User: How can a small helical protein hold a surface where exposed hydrophobic strands lie beside loops rich in charged and polar groups? The target is the Mif2/CENP-C cupin domain-containing protein from Ixodes.

Target sequence: MRNHVFTKQRRDVELLDGELRPVGKTAPVGLGLLVSTDHVTVGILRLLPSAVKGYSETRDHDTILLTTDNSVVVERRGSWEVLSRNSSSYICRGMPYSIRNISPAPAEVYIILVTPC

Starting binder: MSRAARIAREWRADVRAALRRGGPDAFDAEASARRLVRRLRENRDPDRPLTPGEAELIYDFAQAVARRLAEEERRR

Predicted structure:
């Protein structure tokens, strides 16, 4: 069952907080799963205004972050960049990173994990 | 409430208990996140196992959650 491609509309994805409950008004960061295959996994992160997805890192996958309507700040190894709306950033496995929503509105960021070549 | 939600709630309670017992400076967020992934894997329908990518996405998210809880504990 490894090679199935699952298609979901964004509106059908339930975002979950750190207790895997639906994201409420006060949950600053939420995660939803959209698609998973043998090589690619696509999720979506929601960060409320001023929320931070604190430092974390992957071990076996590289990460692509894709912004939607709002910008976020991505920090890694003591540096930071503004990831403007509708833009992407690539983070190698093993590199700690954090994401901060600096806009006054909720930000949604697609997070795509890929097996490195 | 789904089985996954129950497991995550219990895991978060375990994280808070570990932080109270040993303090935030001794807390190992990566180990904690690996425990969540293991519990979810063990309780998944065997016809629909977690893929490596799903496991890593959950691991990445759980690290961030655990570190935020540790930061909250430092500020108390």
């Amino acid at each position: 069952m490894r090679n199935h491609v699952f298609t979901k509309q964004r509106r059908d994805v339930e975002l979950l907080d750190g207790e895997l409950r639906p994201v409420g008004k006060t949950a600053p960061v939420g995660l939803g799963l959209l698609v998973s295959t043998d090589h690619v996994t696509v999720g979506i992160l929601r960060l409320l205004p001023s929320a931070v997805k604190g430092y974390s890192e992957t071990r076996d996958h590289d990460t692509i972050l894709l912004t939607t309507d709002n910008s976020v700040v991505v920090e890694r190894r003591g540096s930071w960049e503004v990831l403007s709306r509708n833009s992407s950033s690539y983070i190698c496995r093993g590199m700690p990173y954090s994401i901060r929503n600096i806009s006054p509105a909720p930000a949604e960021v697609y997070i795509i994990l890929v097996t490195p070549c | 409430m789904s089985r996954a939600a129950r497991i995550a709630r219990e895991w978060r309670a375990d994280v808070r208990a570990a932080l109270r017992r040993g303090g935030p400076d001794a807390f190992d967020a990566e180990a904690s996140a690996r425990r969540l992934v293991r519990r979810l894997r063990e309780n998944r329908d065997p016809d629909r196992p977690l893929t490596p990518g799903e496991a890593e996405l959950i691991y990445d998210f759980a690290q961030a959650v655990a570190r935020r809880l540790a930061e909250e504990e430092r500020r108390r």

Model: It has to cover the nonpolar side chains while replacing the water that buried polar groups lose. All structures and outcomes here are computed, and none has experimental confirmation. Each mutant alters the binder and is compared with the baseline, the best design so far.

User: With glutamate in place of Leu57 and lysine in place of Arg67, does predicted binding go down?

Model: Yes, sharply, and no reliable pose emerges. Leu57 normally rests on target Leu31, Ile111 and Leu113, while Arg67 hydrogen-bonds to the backbone of target Tyr55. Burying a charge among hydrophobic residues is probably costly, though the lysine may contribute.

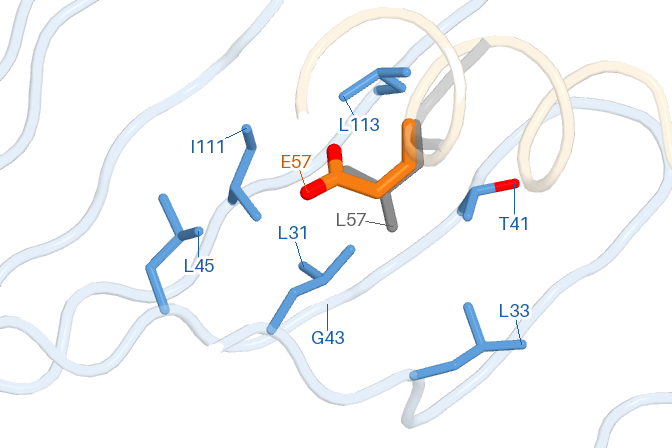
Glutamate in place of Leu57, overlaid on the baseline pose near target Leu31, Ile111 and Leu113, with the old side chain gray, the new orange and the target blue. These views use one predicted model apiece and draw its polar contacts as dashes; the description keeps to bonds found in a majority of the models.

User: Do valine in place of Ala4 and glutamine in place of Glu56 help or hurt?

Model: They are a large predicted liability. Position 4 only grazes the target either way. Glu56 hydrogen-bonds to the backbone of target Arg59, Asp60 and His61, and to the His61 side chain. Glutamine loses these bonds, suggesting that this loop prefers a carboxylate.

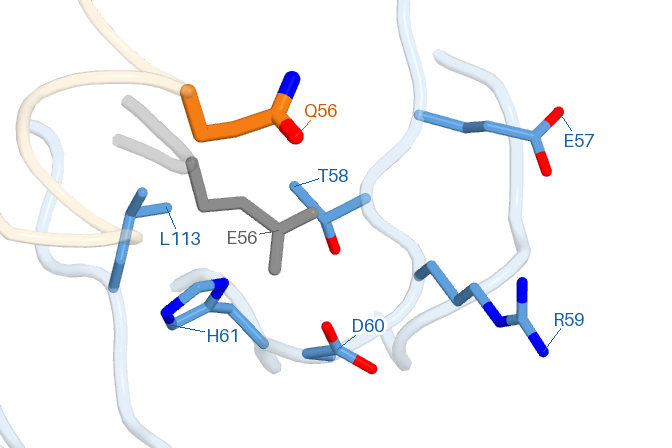
Glutamine in place of Glu56, beside target Thr58 through His61 and Leu113.

User: Are leucine in place of Glu30 and methionine in place of Leu40 an upgrade?

Model: No, a steep predicted downgrade, with no dependable pose. Glu30 sits near the like charge of target Glu57, and Leu40 touches target Leu20. Removing a repulsion should help, so these contacts leave the loss unexplained.

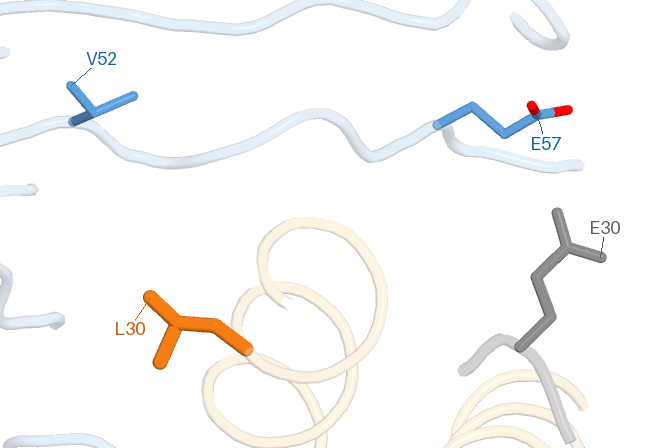
Leucine in place of Glu30, overlaid on the baseline pose near target Val52 and Glu57.

User: Does binding fall with isoleucine in place of Phe61 and glutamate in place of Ala64?

Model: Yes, it is predicted to fall. Phe61 spans target Asp17, Gly30, Leu31 and Leu45; isoleucine keeps only Leu31 and adds Lys53. Glu64 hydrogen-bonds to the backbone of target Gly54, which alanine simply rests against. The binder shifts, perhaps missing the broad ring, and its Arg12 loses a salt bridge to target Glu19.

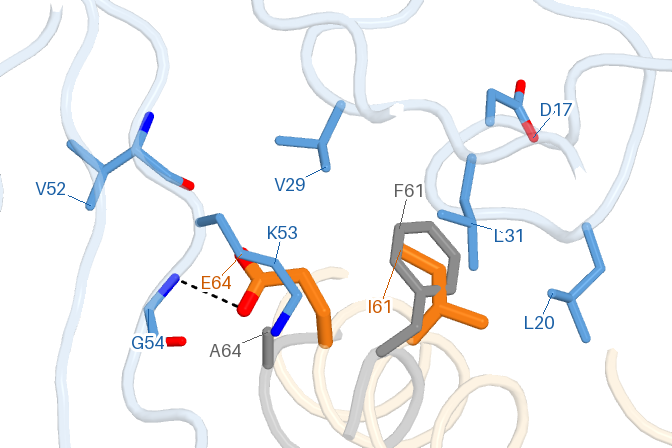
Isoleucine in place of Phe61 and glutamate in place of Ala64, near target Leu31, Lys53 and Gly54.

User: Are serine in place of Glu54 and histidine in place of Asp60 a benefit or a liability?

Model: A serious liability in the model. Ser54 hydrogen-bonds to target Ser36 but gives up glutamate's contact with target Leu33. His60 keeps hydrogen bonds to target Ser56 and Tyr97 and adds others, yet loses aspartate's salt bridge to target Lys53. Extra hydrogen bonds may not repay a lost charge pair.

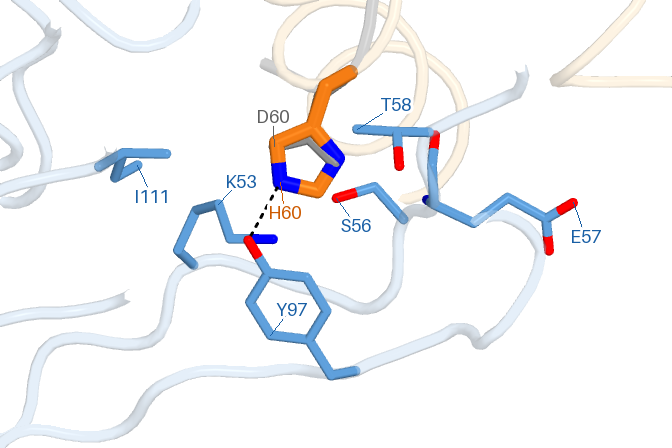
Histidine in place of Asp60, among target Lys53, Ser56 and Tyr97.

User: Do serine in place of Arg12 and valine in place of Ala64 upgrade the baseline?

Model: No, the predicted downgrade is large, and the pose is uncertain. Serine cannot reproduce the salt bridge from Arg12 to target Glu19, and branched valine may crowd target Lys53 and Gly54, where alanine fits. Either could be responsible.

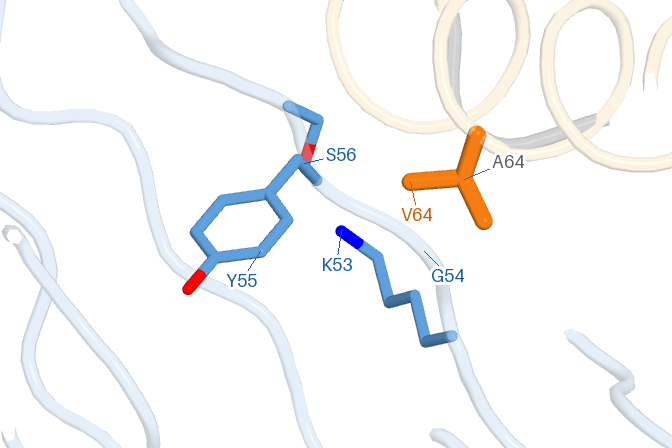
Valine in place of Ala64, overlaid on the baseline pose beside target Lys53 and Gly54.

User: After asparagine in place of Glu54 and arginine in place of Glu56, does binding drop?

Model: Yes, predicted binding drops heavily, leaving no trustworthy pose. Glu54 lies against target Leu33 and Ser36, and Glu56 accepts hydrogen bonds from the target loop around Arg59. Arginine is a bulky donor, probably a poor match for backbone NH groups.

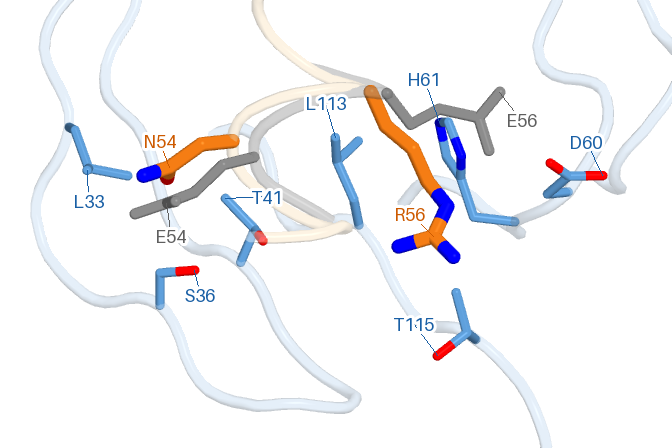
Arginine in place of Glu56 and asparagine in place of Glu54, near target Leu33, Ser36, Asp60 and His61.

User: Do histidine in place of Ala8 and glutamine in place of Glu56 improve binding or harm it?

Model: They harm predicted binding greatly, and the binder finds no convincing position. Histidine adds bulk where Ala8 meets target Glu19 and Leu20. Glutamine again accompanies a large loss, which casts suspicion on it without isolating it.

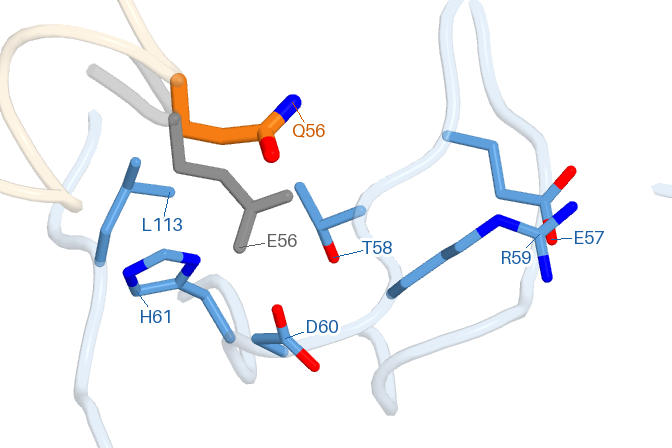
Glutamine in place of Glu56, shown with target Arg59, Asp60 and His61.

User: Are glutamate in place of Ala8 and lysine in place of Glu30 a step up?

Model: No, a long step down in the prediction, without a reliable pose. Lys30 could in principle attract target Glu57, but Glu8 brings bulk and a like charge toward target Glu19. Their separate effects are unknown.

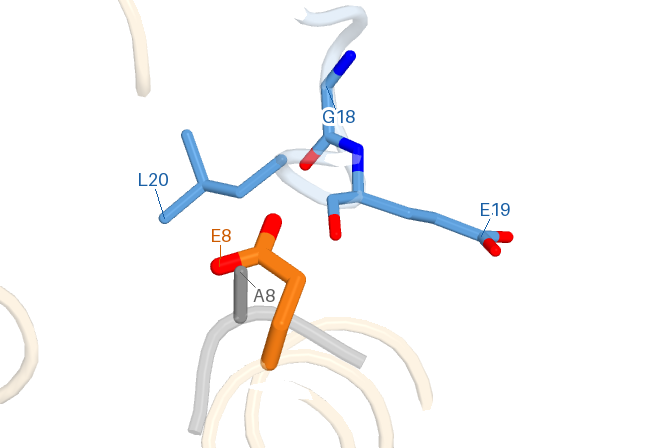
Glutamate in place of Ala8, overlaid on the baseline pose near target Glu19 and Leu20.

User: Does binding decline with leucine in place of Glu54 and tyrosine in place of Glu56?

Model: Yes, the modelled decline is severe, and the placement is uncertain. Leucine might suit target Leu33, but a tyrosine ring is unlikely to reproduce the hydrogen bonds between Glu56 and the target loop.

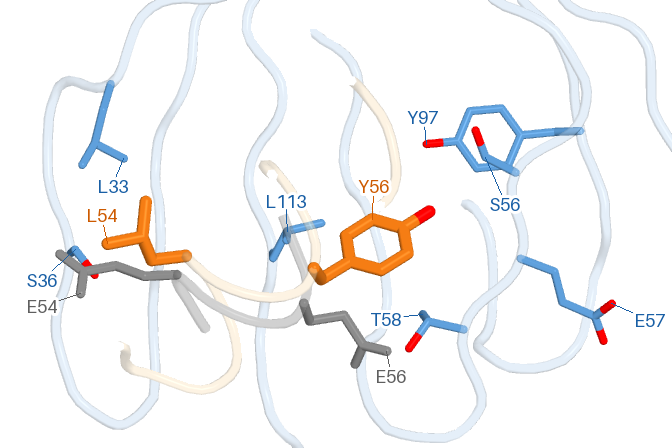
Tyrosine in place of Glu56 and leucine in place of Glu54, near target Leu33, Ser36, Thr58 and Leu113.

User: Are glutamate in place of Ala5 and aspartate in place of Glu56 helpful or harmful?

Model: They improve predicted binding, and both enter the baseline. Position 5 only brushes the target before and after. Asp56 lets go of target Leu113 but keeps the loop hydrogen bonds, and binder Asp60 gains one to the backbone of target Glu57. The shorter carboxylate may seat the helix better, though Glu5 could share the credit.

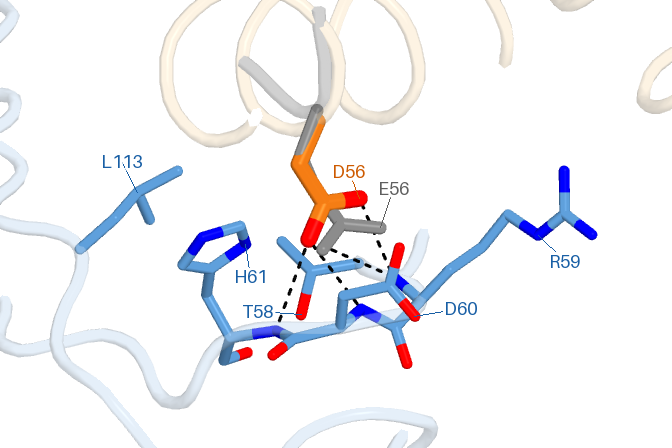
Aspartate in place of Glu56, beside target Thr58 through His61 and Leu113.

User: Do valine in place of Leu57 and serine in place of Arg67 beat this new baseline?

Model: No, they are a predicted downgrade. Valine keeps target Leu31 but trades Ile111 for Leu113, perhaps filling the patch less well. Serine loses arginine's hydrogen bond to the backbone of target Tyr55 and hardly reaches that residue.

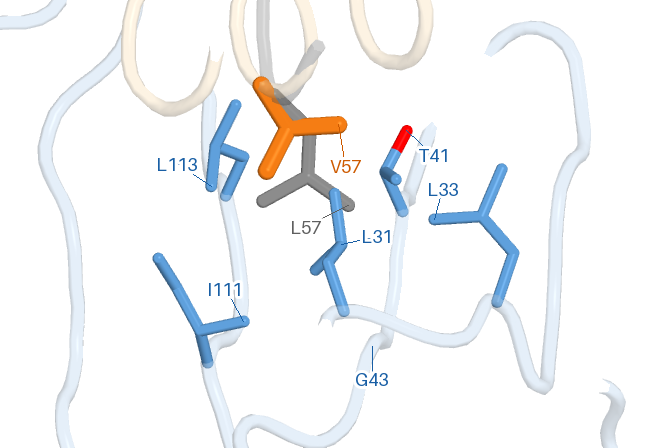
Valine in place of Leu57, facing target Leu31, Ile111 and Leu113.

User: With valine in place of Phe61 and glutamate in place of Ala64, does binding go down?

Model: Yes, far down in the prediction. Valine touches target Leu16 and Leu31 but loses Asp17 and Leu45. Glu64 again bonds to the backbone of target Gly54, and again the binder shifts. That bond apparently cannot compensate for the ring, or glutamate is itself disruptive.

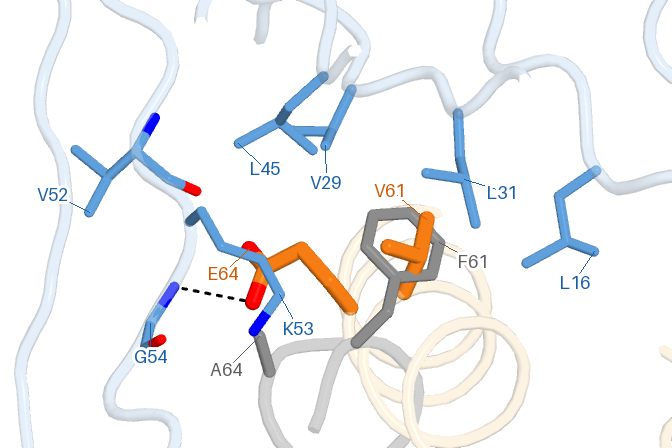
Valine in place of Phe61 and glutamate in place of Ala64, near target Leu31, Leu45 and Gly54.

User: Are glutamine in place of Arg44 and aspartate in place of Glu54 an asset or a liability?

Model: A predicted liability. Loop position 44 has no lasting target contact either way. In this baseline Glu54 touches target Leu33 and hydrogen-bonds to target Ser36. Aspartate keeps only Leu33, so it may be too short to do both jobs.

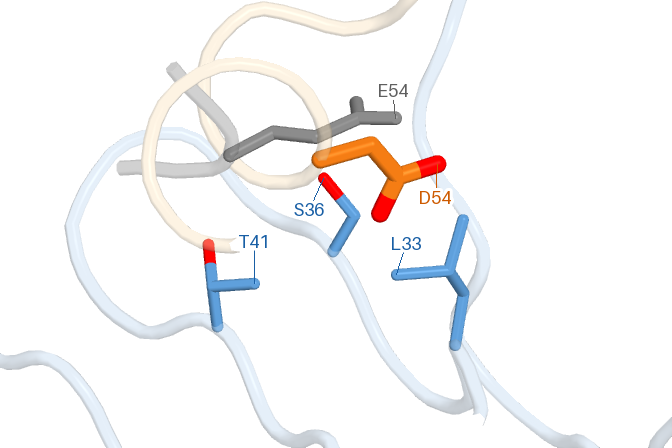
Aspartate in place of Glu54, near target Leu33 and Ser36.

User: Are tyrosine in place of Asp56 and alanine in place of Leu57 an upgrade?

Model: No, a major predicted downgrade, with no credible pose. This removes both the carboxylate that holds the target loop and the side chain covering target Leu31 and Ile111, plausibly weakening neighbouring anchors together.

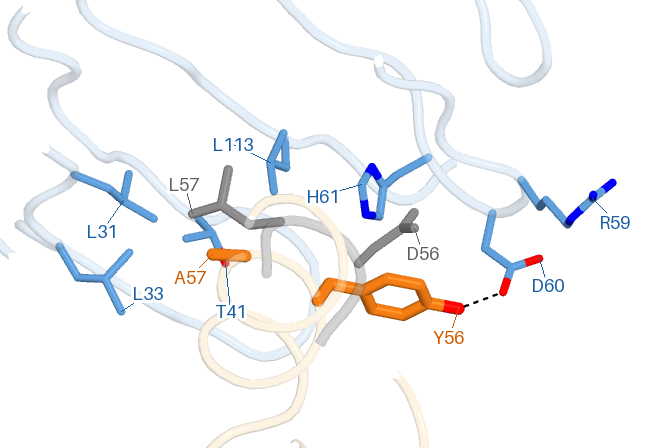
Tyrosine in place of Asp56 and alanine in place of Leu57, near target Leu31, Arg59 and His61.

User: Does binding weaken with threonine in place of Phe61 and leucine in place of Gln63?

Model: Yes, it is predicted to weaken. Threonine reaches target Leu16 and Leu31 but loses Asp17 and Leu45, and the binder shifts, as it does whenever the ring is replaced. Gln63 touches target Ser56 and bonds to the backbone of target Glu57; leucine makes no consistent contact here.

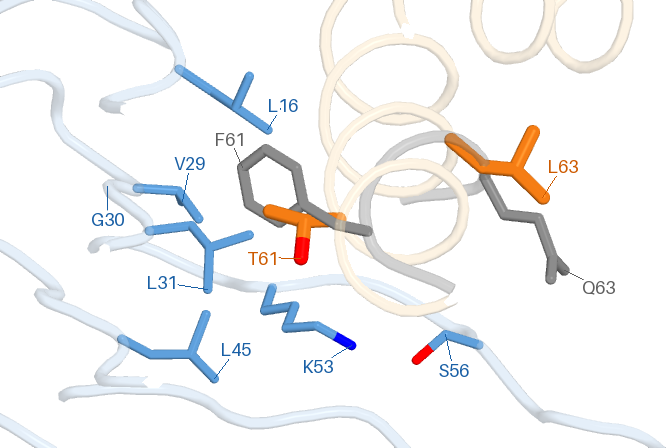
Threonine in place of Phe61 and leucine in place of Gln63, near target Leu31, Leu45 and Ser56.

User: Do tyrosine in place of Leu50 and leucine in place of Gln63 help or hurt?

Model: They improve predicted binding, and both are kept. Leu50 has no stable target contact, whereas tyrosine reaches from that loop to target Leu33, which binder Leu57 now also touches. Leu63 gives up glutamine's hydrogen bond but lies against target Ser56 and Glu57. Added nonpolar cover may explain the gain, and the previous mutant's loss more likely stems from Thr61.

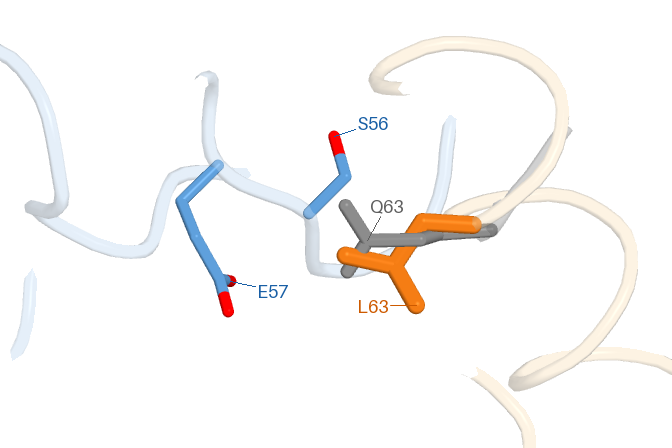
Leucine in place of Gln63, beside target Ser56 and Glu57.

User: Which design is best overall, and what does this target want?

Model: The one carrying Glu5, Tyr50, Asp56 and Leu63. Its predicted binding is far better than the start's, with a confidently modelled interface.

Final binder: MSRAERIAREWRADVRAALRRGGPDAFDAEASARRLVRRLRENRDPDRPYTPGEADLIYDFALAVARRLAEEERRR

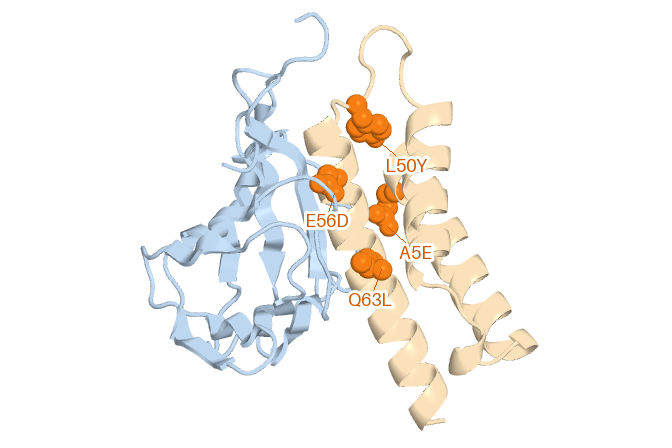
The whole final complex, with the target pale blue, the binder pale orange and side chains that differ from the start as orange spheres.

The predictions favor a binder whose third helix pairs hydrophobic cover with precisely placed carboxylates. Leu57 covers target Leu31, Leu33, Ile111 and Leu113, and the ring of Phe61 spreads across target Leu31 and Leu45, with Tyr50 extending the cover at the edge. Position 56 needs an acid, apparently best aspartate, for the target's Arg59 to His61 backbone, despite the like charge nearby. Binder Asp60 pairs with target Lys53, Glu54 reaches target Ser36, and Arg67 holds the backbone of target Tyr55. Leucine fits at 63, and small alanine seems to suit 64.

Since the mutations come in pairs, individual preferences remain inferences. The predictions argue against shrinking or charging Leu57, removing the ring at 61, enlarging Ala8 or Ala64, and giving up the negative charge at 56 or 60.